Researcher: The target is 8-oxo-dGTP diphosphatase from Actinomycetes: MEIEVVGAVIVRDGLVLCAQRGPGGEDGGRWEFPGGKVEPGESPRSALAREIQEELGCGVEVGAAVTTTRHQAARVIVLTTYWCRLTSGAPLPEEHAAIRWLPADQLDELDWAPADLPAVALVAAQAARISAGMRPLGEIS

The starting nanobody, numbered sequentially along its chain, is: QVQLQESGGGLVQAGGSLRLSCAVSGITLSDYWMYWYRQAPGKQRELVAIITARGKPFYADSAKGRFTISRDNTKNTVYLQMDNLKPEDTAVYYCNALSAVGRYWGQGTQVTVSS

Computed backbone of the complex, before any changes:
Amino acid sequence: MEIEVVGAVIVRDGLVLCAQRGPGGEDGGRWEFPGGKVEPGESPRSALAREIQEELGCGVEVGAAVTTTRHQAARVIVLTTYWCRLTSGAPLPEEHAAIRWLPADQLDELDWAPADLPAVALVAAQAARISAGMRPLGEIS
Amino acid sequence: QVQLQESGGGLVQAGGSLRLSCAVSGITLSDYWMYWYRQAPGKQRELVAIITARGKPFYADSAKGRFTISRDNTKNTVYLQMDNLKPEDTAVYYCNALSAVGRYWGQGTQVTVSS
């Protein structure tokens, strides 16, 4: 049985929001793109906006998908990450240990959760476009 | 044009080691994130390791502690050292470079680990 999970690549002023997981668990203390599970009857995009509001206290516009990956854990996790931009508020680490805004070509400064690595790589590949304020290219297969 | 050529695969007994090479032309390694992926028959392709443009490695859980990604910028070559190999490591291994406009894939090299 698969679990559908969404994550947000939030871009503001040429920088990418990175969130540190709290202690404990398999990937405690590692960095991720924030998000959560899609609930029954909920669209992935609505779930992502809800999770970002709950976890960071801000509103986002959910754009194109970055990538969809499968990760074997206790159950199969199907993670779709989306390009996002802030529409209201400023992120606060209400549920994360920390947050950081980084240029996309500096994402390798952080110790990322393994499930996020495919998305991290795609985001880093678009560093020049992100720093220039250009729209990111769509999902790369 | 960008070309990636994997080599170094083969048949090895469990517990053994192999070193894969990915010879790259058409790009400069220090400008790209480079990857090793693998695909076993009937399975989806999975990430094994990354080496970033600045040379920092990242590993999937299945590879951590047993595999080492590295590169030699003067030879424009990426390596995957695989130690303590297990039958579940049997797969075609692909190197890959990612640009803003797409991915470049090699043709793959077969690794077979017998018990």

Modeller: All structures and binding changes here come from computational prediction, not laboratory measurement.

Researcher: With Tyr35Phe in CDR1 and Ile50Thr in CDR2, does the binder become less sticky toward the target?

Modeller: No, it is predicted to become far stickier. Tyr35 rests on target Ala121, whereas Phe35 also reaches Leu117 and Pro118. Thr50 only grazes target Leu117, which Ile50 packs against. A ring without a hydroxyl plausibly suits this nonpolar helical patch, though the two substitutions share the credit. This variant becomes the parent.

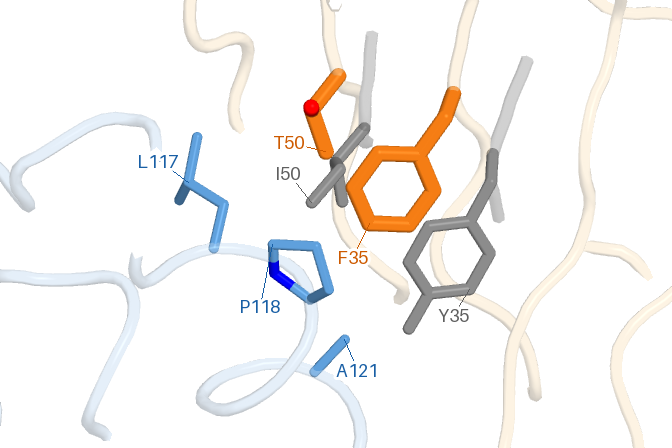
Tyr35Phe and Ile50Thr near target Leu117, Pro118 and Ala121, with old side chains gray, new ones orange and target residues blue. Each close-up shows one of several predicted models, with close polar atoms joined by dashes; the text follows the consensus of the predictions, so the two can differ.

Researcher: How does Ala100Pro, in CDR3, alter the way the binder recognises the target?

Modeller: Predicted recognition improves. Ala100 lies against target Gln126, while proline settles on neighbouring Ala125. Proline restricts the backbone and may hold the loop in a useful shape beside this helix. It is carried forward.

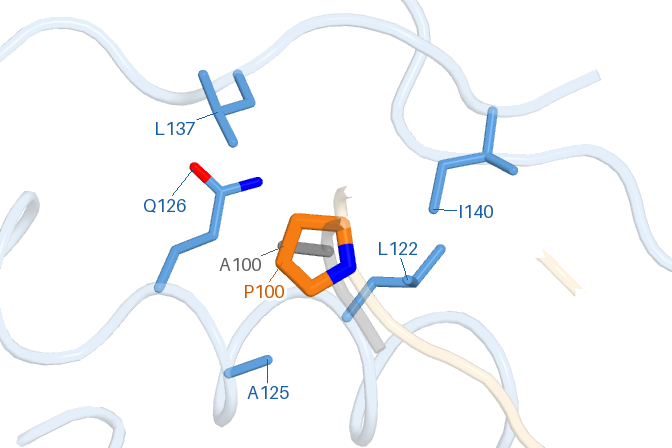
Ala100Pro beside target Ala125 and Gln126.

Researcher: Say what Trp33Ile in CDR1 and Phe58Ser in CDR2 do to the interaction.

Modeller: They greatly loosen the predicted interaction, and no reliable bound arrangement emerges. In the parent, Trp33 covers target Asp108, Val120, Ala121 and Ala124, while Phe58 meets Asp108, Trp112 and Leu117. Smaller side chains probably cannot replace both broad rings. The parent stays.

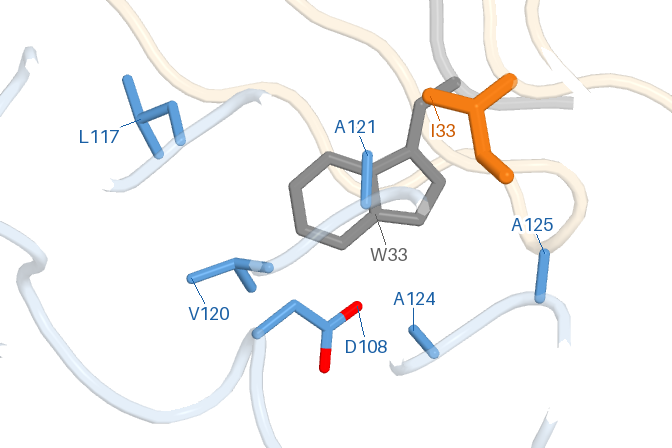
Trp33Ile with target Asp108, Val120, Ala121 and Ala124.

Researcher: With Lys56Tyr in CDR2 and Leu98Val in CDR3, does the binder lose stickiness?

Modeller: Yes, it is predicted to be far less sticky. Tyr56 still touches target Asp108 but loses lysine's hydrogen bond to that residue's backbone, along with the positive charge. The shorter Val98 keeps target Leu122 but trades Pro118 for Ala121. Either substitution could be responsible, and neither is kept.

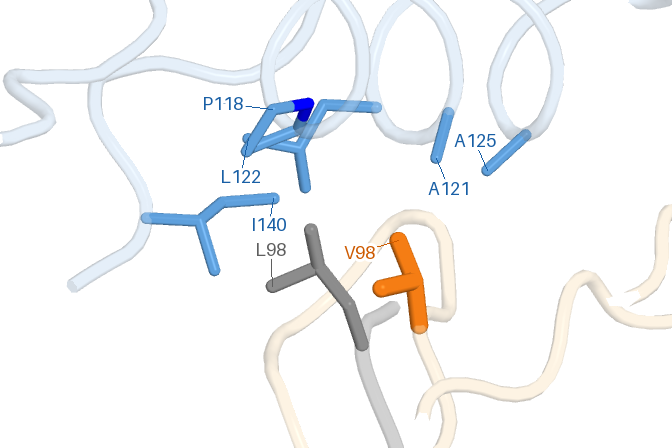
Leu98Val near target Pro118, Ala121 and Leu122.

Researcher: How do Lys56Asp and Pro100Thr alter recognition?

Modeller: Modelled recognition worsens sharply. Asp56 puts a negative charge beside target Asp108, where lysine offers a hydrogen bond, so repulsion is a likely contributor. Thr100 keeps target Ala125 and adds Gln126, but lacks proline's rigidity. Binder Arg103 gains a hydrogen bond to target Thr67, yet the parent remains well ahead.

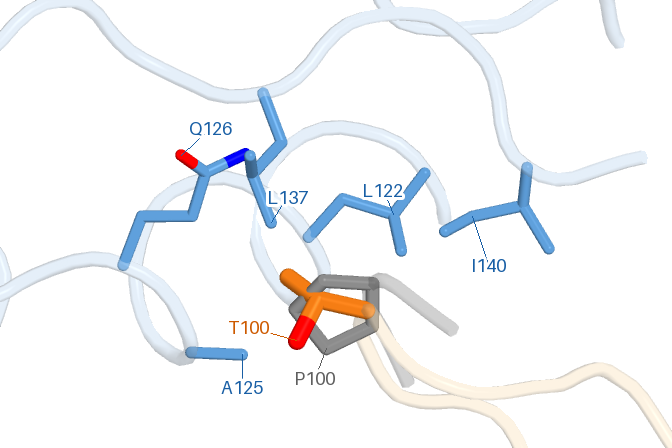
Pro100Thr beside target Ala125 and Gln126.

Researcher: Say what Arg103Lys, in CDR3, does to the interaction.

Modeller: Nothing notable; the predicted interaction holds. Arginine only brushes target Thr67, Pro118, Ile140 and Ser141, while lysine rests on Ile140. The charge is conserved and the position looks peripheral, which may explain the tolerance. The parent keeps arginine.

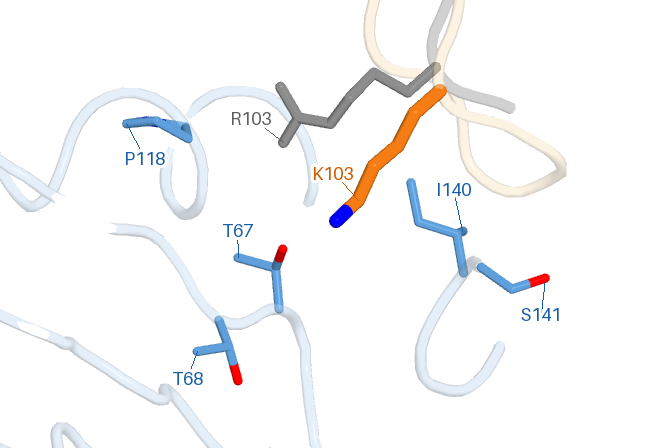
Arg103Lys near target Thr67, Pro118, Ile140 and Ser141.

Researcher: With Leu98Tyr, does the binder become less sticky?

Modeller: Yes, less sticky in the prediction. Both side chains lie against target Pro118 and Leu122, so the contacts alone do not explain the loss. A flat, hydroxyl-bearing ring may fit this nonpolar spot less comfortably than leucine, which stays.

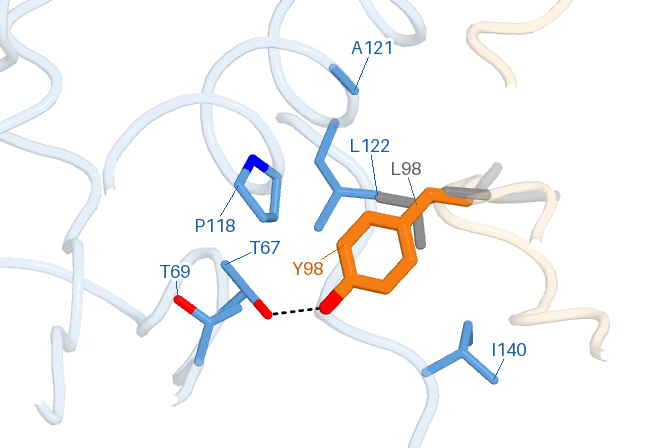
Leu98Tyr against target Pro118 and Leu122.

Researcher: How do Trp33Leu and Phe58Ile alter recognition?

Modeller: Predicted recognition worsens greatly, with no dependable placement of the binder. The parent's rings span the target surface from Asp108 and Trp112 to Ala124. Both replacements are hydrophobic, which suggests that ring size or shape matters at one or both positions. The pair is dropped.

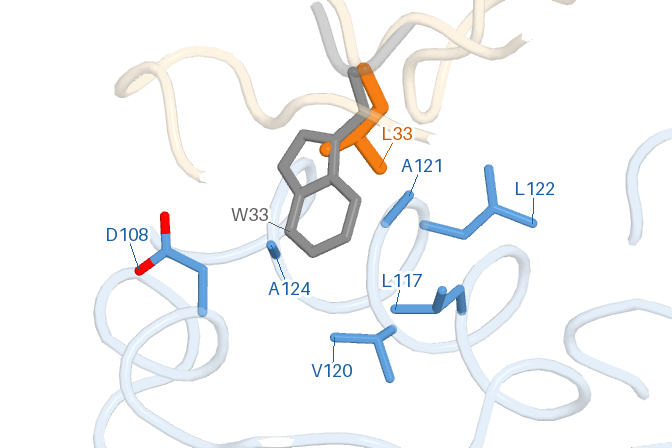
Trp33Leu, with the variant laid onto the earlier design's pose, near target Asp108, Val120, Ala121 and Ala124.

Researcher: Say what Arg54Ser in CDR2 and Arg103Tyr do to the interaction.

Modeller: They loosen the modelled interaction severely. Arg54 forms salt bridges with target Asp108 and Glu109 and a hydrogen bond to the Asp105 backbone. Serine offers just a hydrogen bond to Asp108. Tyr103 turns glancing contacts into a hydrogen bond with target Thr67 and packing against Ser141. Lost charge pairing is the likelier cause, though it is not isolated. Both arginines stay.

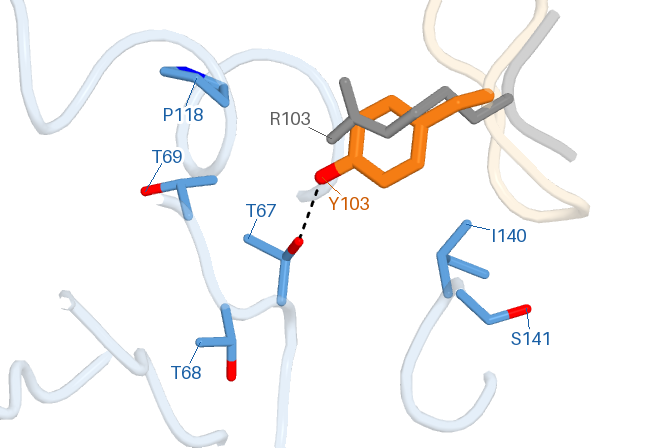
Arg103Tyr near target Thr67 and Ser141.

Researcher: With Phe35Met and Leu98Trp, does the binder lose stickiness?

Modeller: Yes, it is expected to be much less sticky. Met35 touches the same target residues as phenylalanine: Leu117, Pro118 and Ala121. Trp98 keeps target Leu122 but leaves Pro118 for Ala121 and Glu139, and binder Phe58 loses target Asp108 and Trp112. Tryptophan's bulk may displace the binder, or flexible methionine may fill the patch poorly. The parent stands.

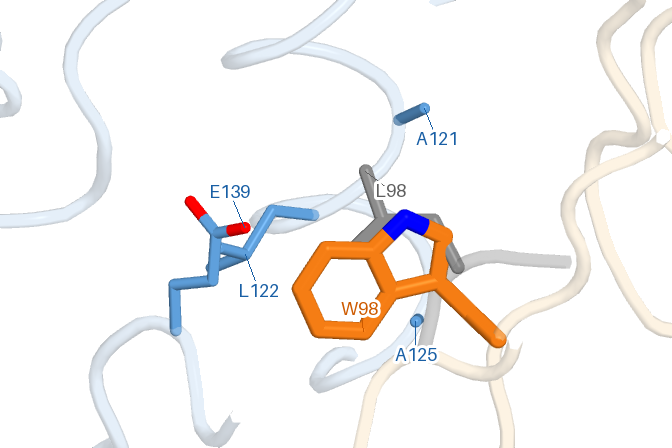
Leu98Trp, with the old binder laid onto the new pose, near target Ala121, Leu122 and Glu139.

Researcher: How do Thr52Ser in CDR2 and Ser99Thr in CDR3 alter recognition?

Modeller: Predicted recognition improves. Ser52 preserves threonine's hydrogen bond and packing with target Asp108, and Thr99, like serine, only skims target Leu122 and Ile140. Elsewhere, binder Tyr32 gains target Ala125, while binder Leu47 and Phe58 lose target Pro114 and Trp112, respectively. These shifts give no clear reason for the gain. This variant becomes the parent.

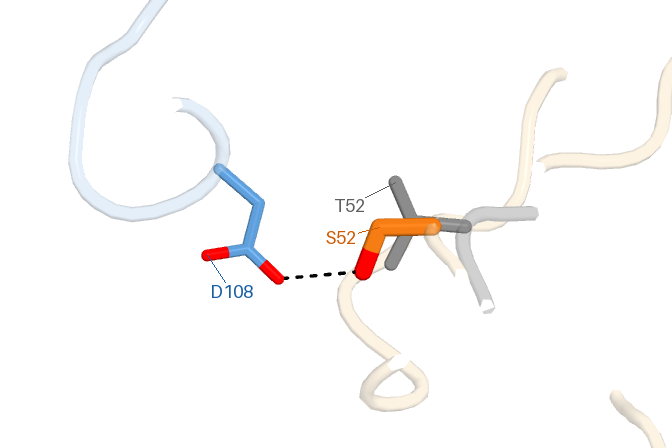
Thr52Ser beside target Asp108.

Researcher: Say what Phe35Gln and Ser52Ile do to the interaction.

Modeller: They loosen it drastically in the prediction, leaving no credible binding pose. Glutamine puts a polar amide where Phe35 covers target Leu117, Pro118 and Ala121. Isoleucine removes the hydroxyl that bonds to target Asp108. Each seems mismatched to its surroundings, and neither is kept.

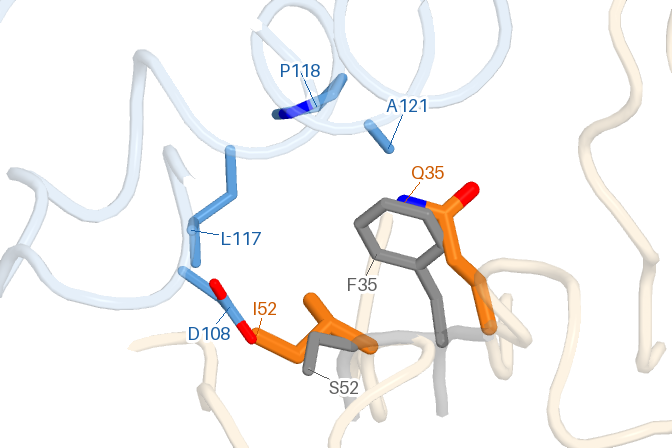
Phe35Gln and Ser52Ile near target Asp108, Leu117, Pro118 and Ala121.

Researcher: With Phe35Tyr and Lys56Arg, does the binder become less sticky?

Modeller: Yes, predicted stickiness falls a long way. Tyr35 keeps target Ala121 and makes a hydrogen bond to the Leu117 backbone, but loses packing on Leu117 and Pro118. Arg56 rests on target Asp108 just as lysine does. Together with the first variant, this suggests that close nonpolar packing is worth more here than the hydrogen bond, although arginine may contribute to the loss. The parent stays.

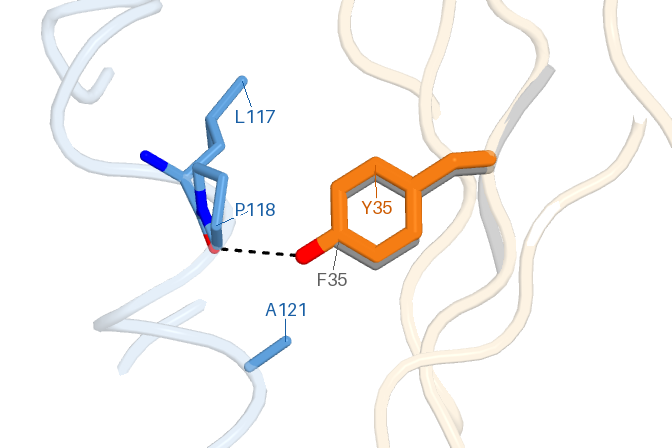
Phe35Tyr against target Leu117, Pro118 and Ala121.

Researcher: How do Ala53Pro and Phe58His, both in CDR2, alter recognition?

Modeller: Predicted recognition is essentially unchanged. Neither alanine nor proline at position 53 makes lasting contact with the target. His58 retains phenylalanine's packing on target Asp108 and Leu117 and adds a hydrogen bond to the Leu110 backbone. Another flat ring apparently serves here, but the pair offers no advantage and is not adopted.

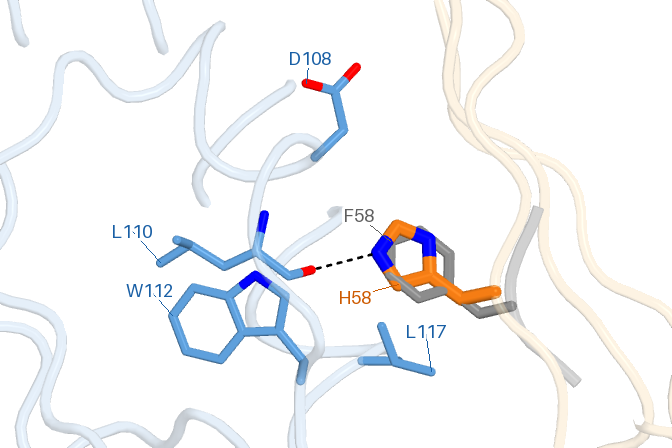
Phe58His near target Asp108, Leu110 and Leu117.

Researcher: Say what Tyr32Leu, in CDR1, does to the interaction.

Modeller: Little changes; the modelled interaction holds. Tyr32 leans on target Ala125, whereas leucine finds no steady partner, and binder Phe58 regains target Trp112. The tyrosine contact seems dispensable, but the parent remains as it is.

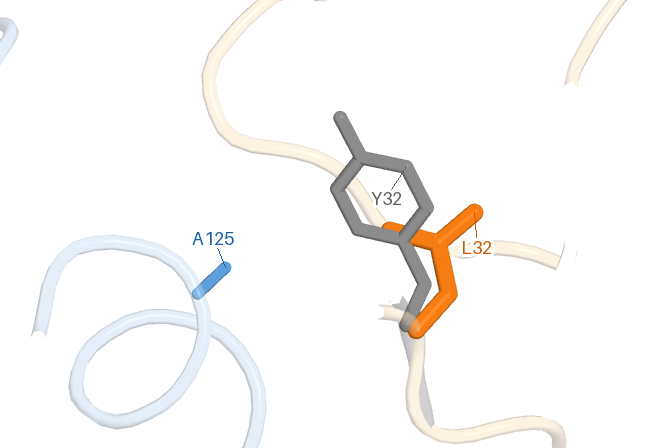
Tyr32Leu near target Ala125.

Researcher: With Ser52Thr, does the binder become less sticky?

Modeller: No, it is predicted to be about equally sticky. Both residues pack against target Asp108 and hydrogen-bond to it, so either small hydroxyl side chain seems adequate. This hints that the earlier paired gain owes something to Ser99Thr, although that substitution never appears alone. Serine stays.

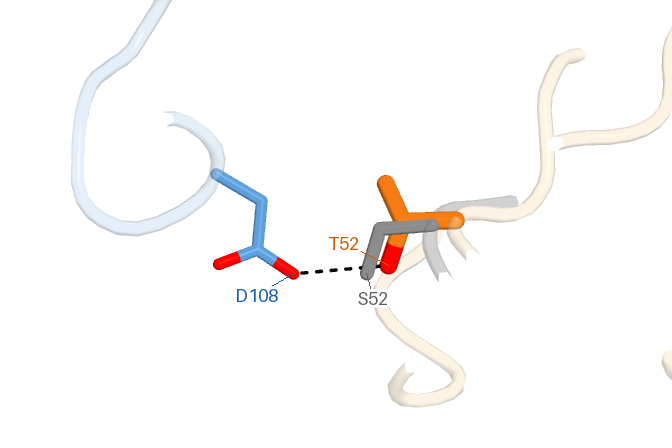
Ser52Thr beside target Asp108.

Researcher: Which design comes out best overall?

Modeller: The one carrying Tyr35Phe, Ile50Thr, Thr52Ser, Ser99Thr and Ala100Pro. It is predicted to bind far better than the starting nanobody, with a confidently modelled interface. Its sequence is: QVQLQESGGGLVQAGGSLRLSCAVSGITLSDYWMFWYRQAPGKQRELVATISARGKPFYADSAKGRFTISRDNTKNTVYLQMDNLKPEDTAVYYCNALTPVGRYWGQGTQVTVSS

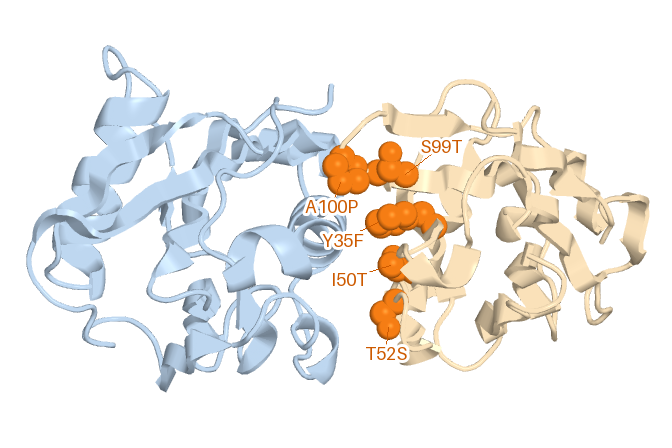
The final complex, with the target pale blue, the binder pale orange and side chains that differ from the start as orange spheres.

Researcher: What does this target want from a binder?

Modeller: The predictions favor close nonpolar packing along the target helix from Leu117 to Ala125. On the binder, that means Trp33 over the small valine and alanine side chains, Phe35 on the Leu117 and Pro118 patch, a medium-sized leucine at 98 and proline at 100. A flat ring, phenylalanine or histidine, suits binder position 58.

Beside that helix, target Asp108 and Glu109 form an acidic patch. There the predictions favor Arg54 for salt bridges, Lys56 alongside it, and serine or threonine at binder position 52 for a hydrogen bond. Binder positions 32, 53 and 103 tolerate some change.

They disfavor shrinking both rings at binder positions 33 and 58, placing polar groups at 35, enlarging 98 to an aromatic, and removing positive charge or adding negative charge near the acidic patch. Most of those warnings rest on paired substitutions, so the blame on any one position remains an inference.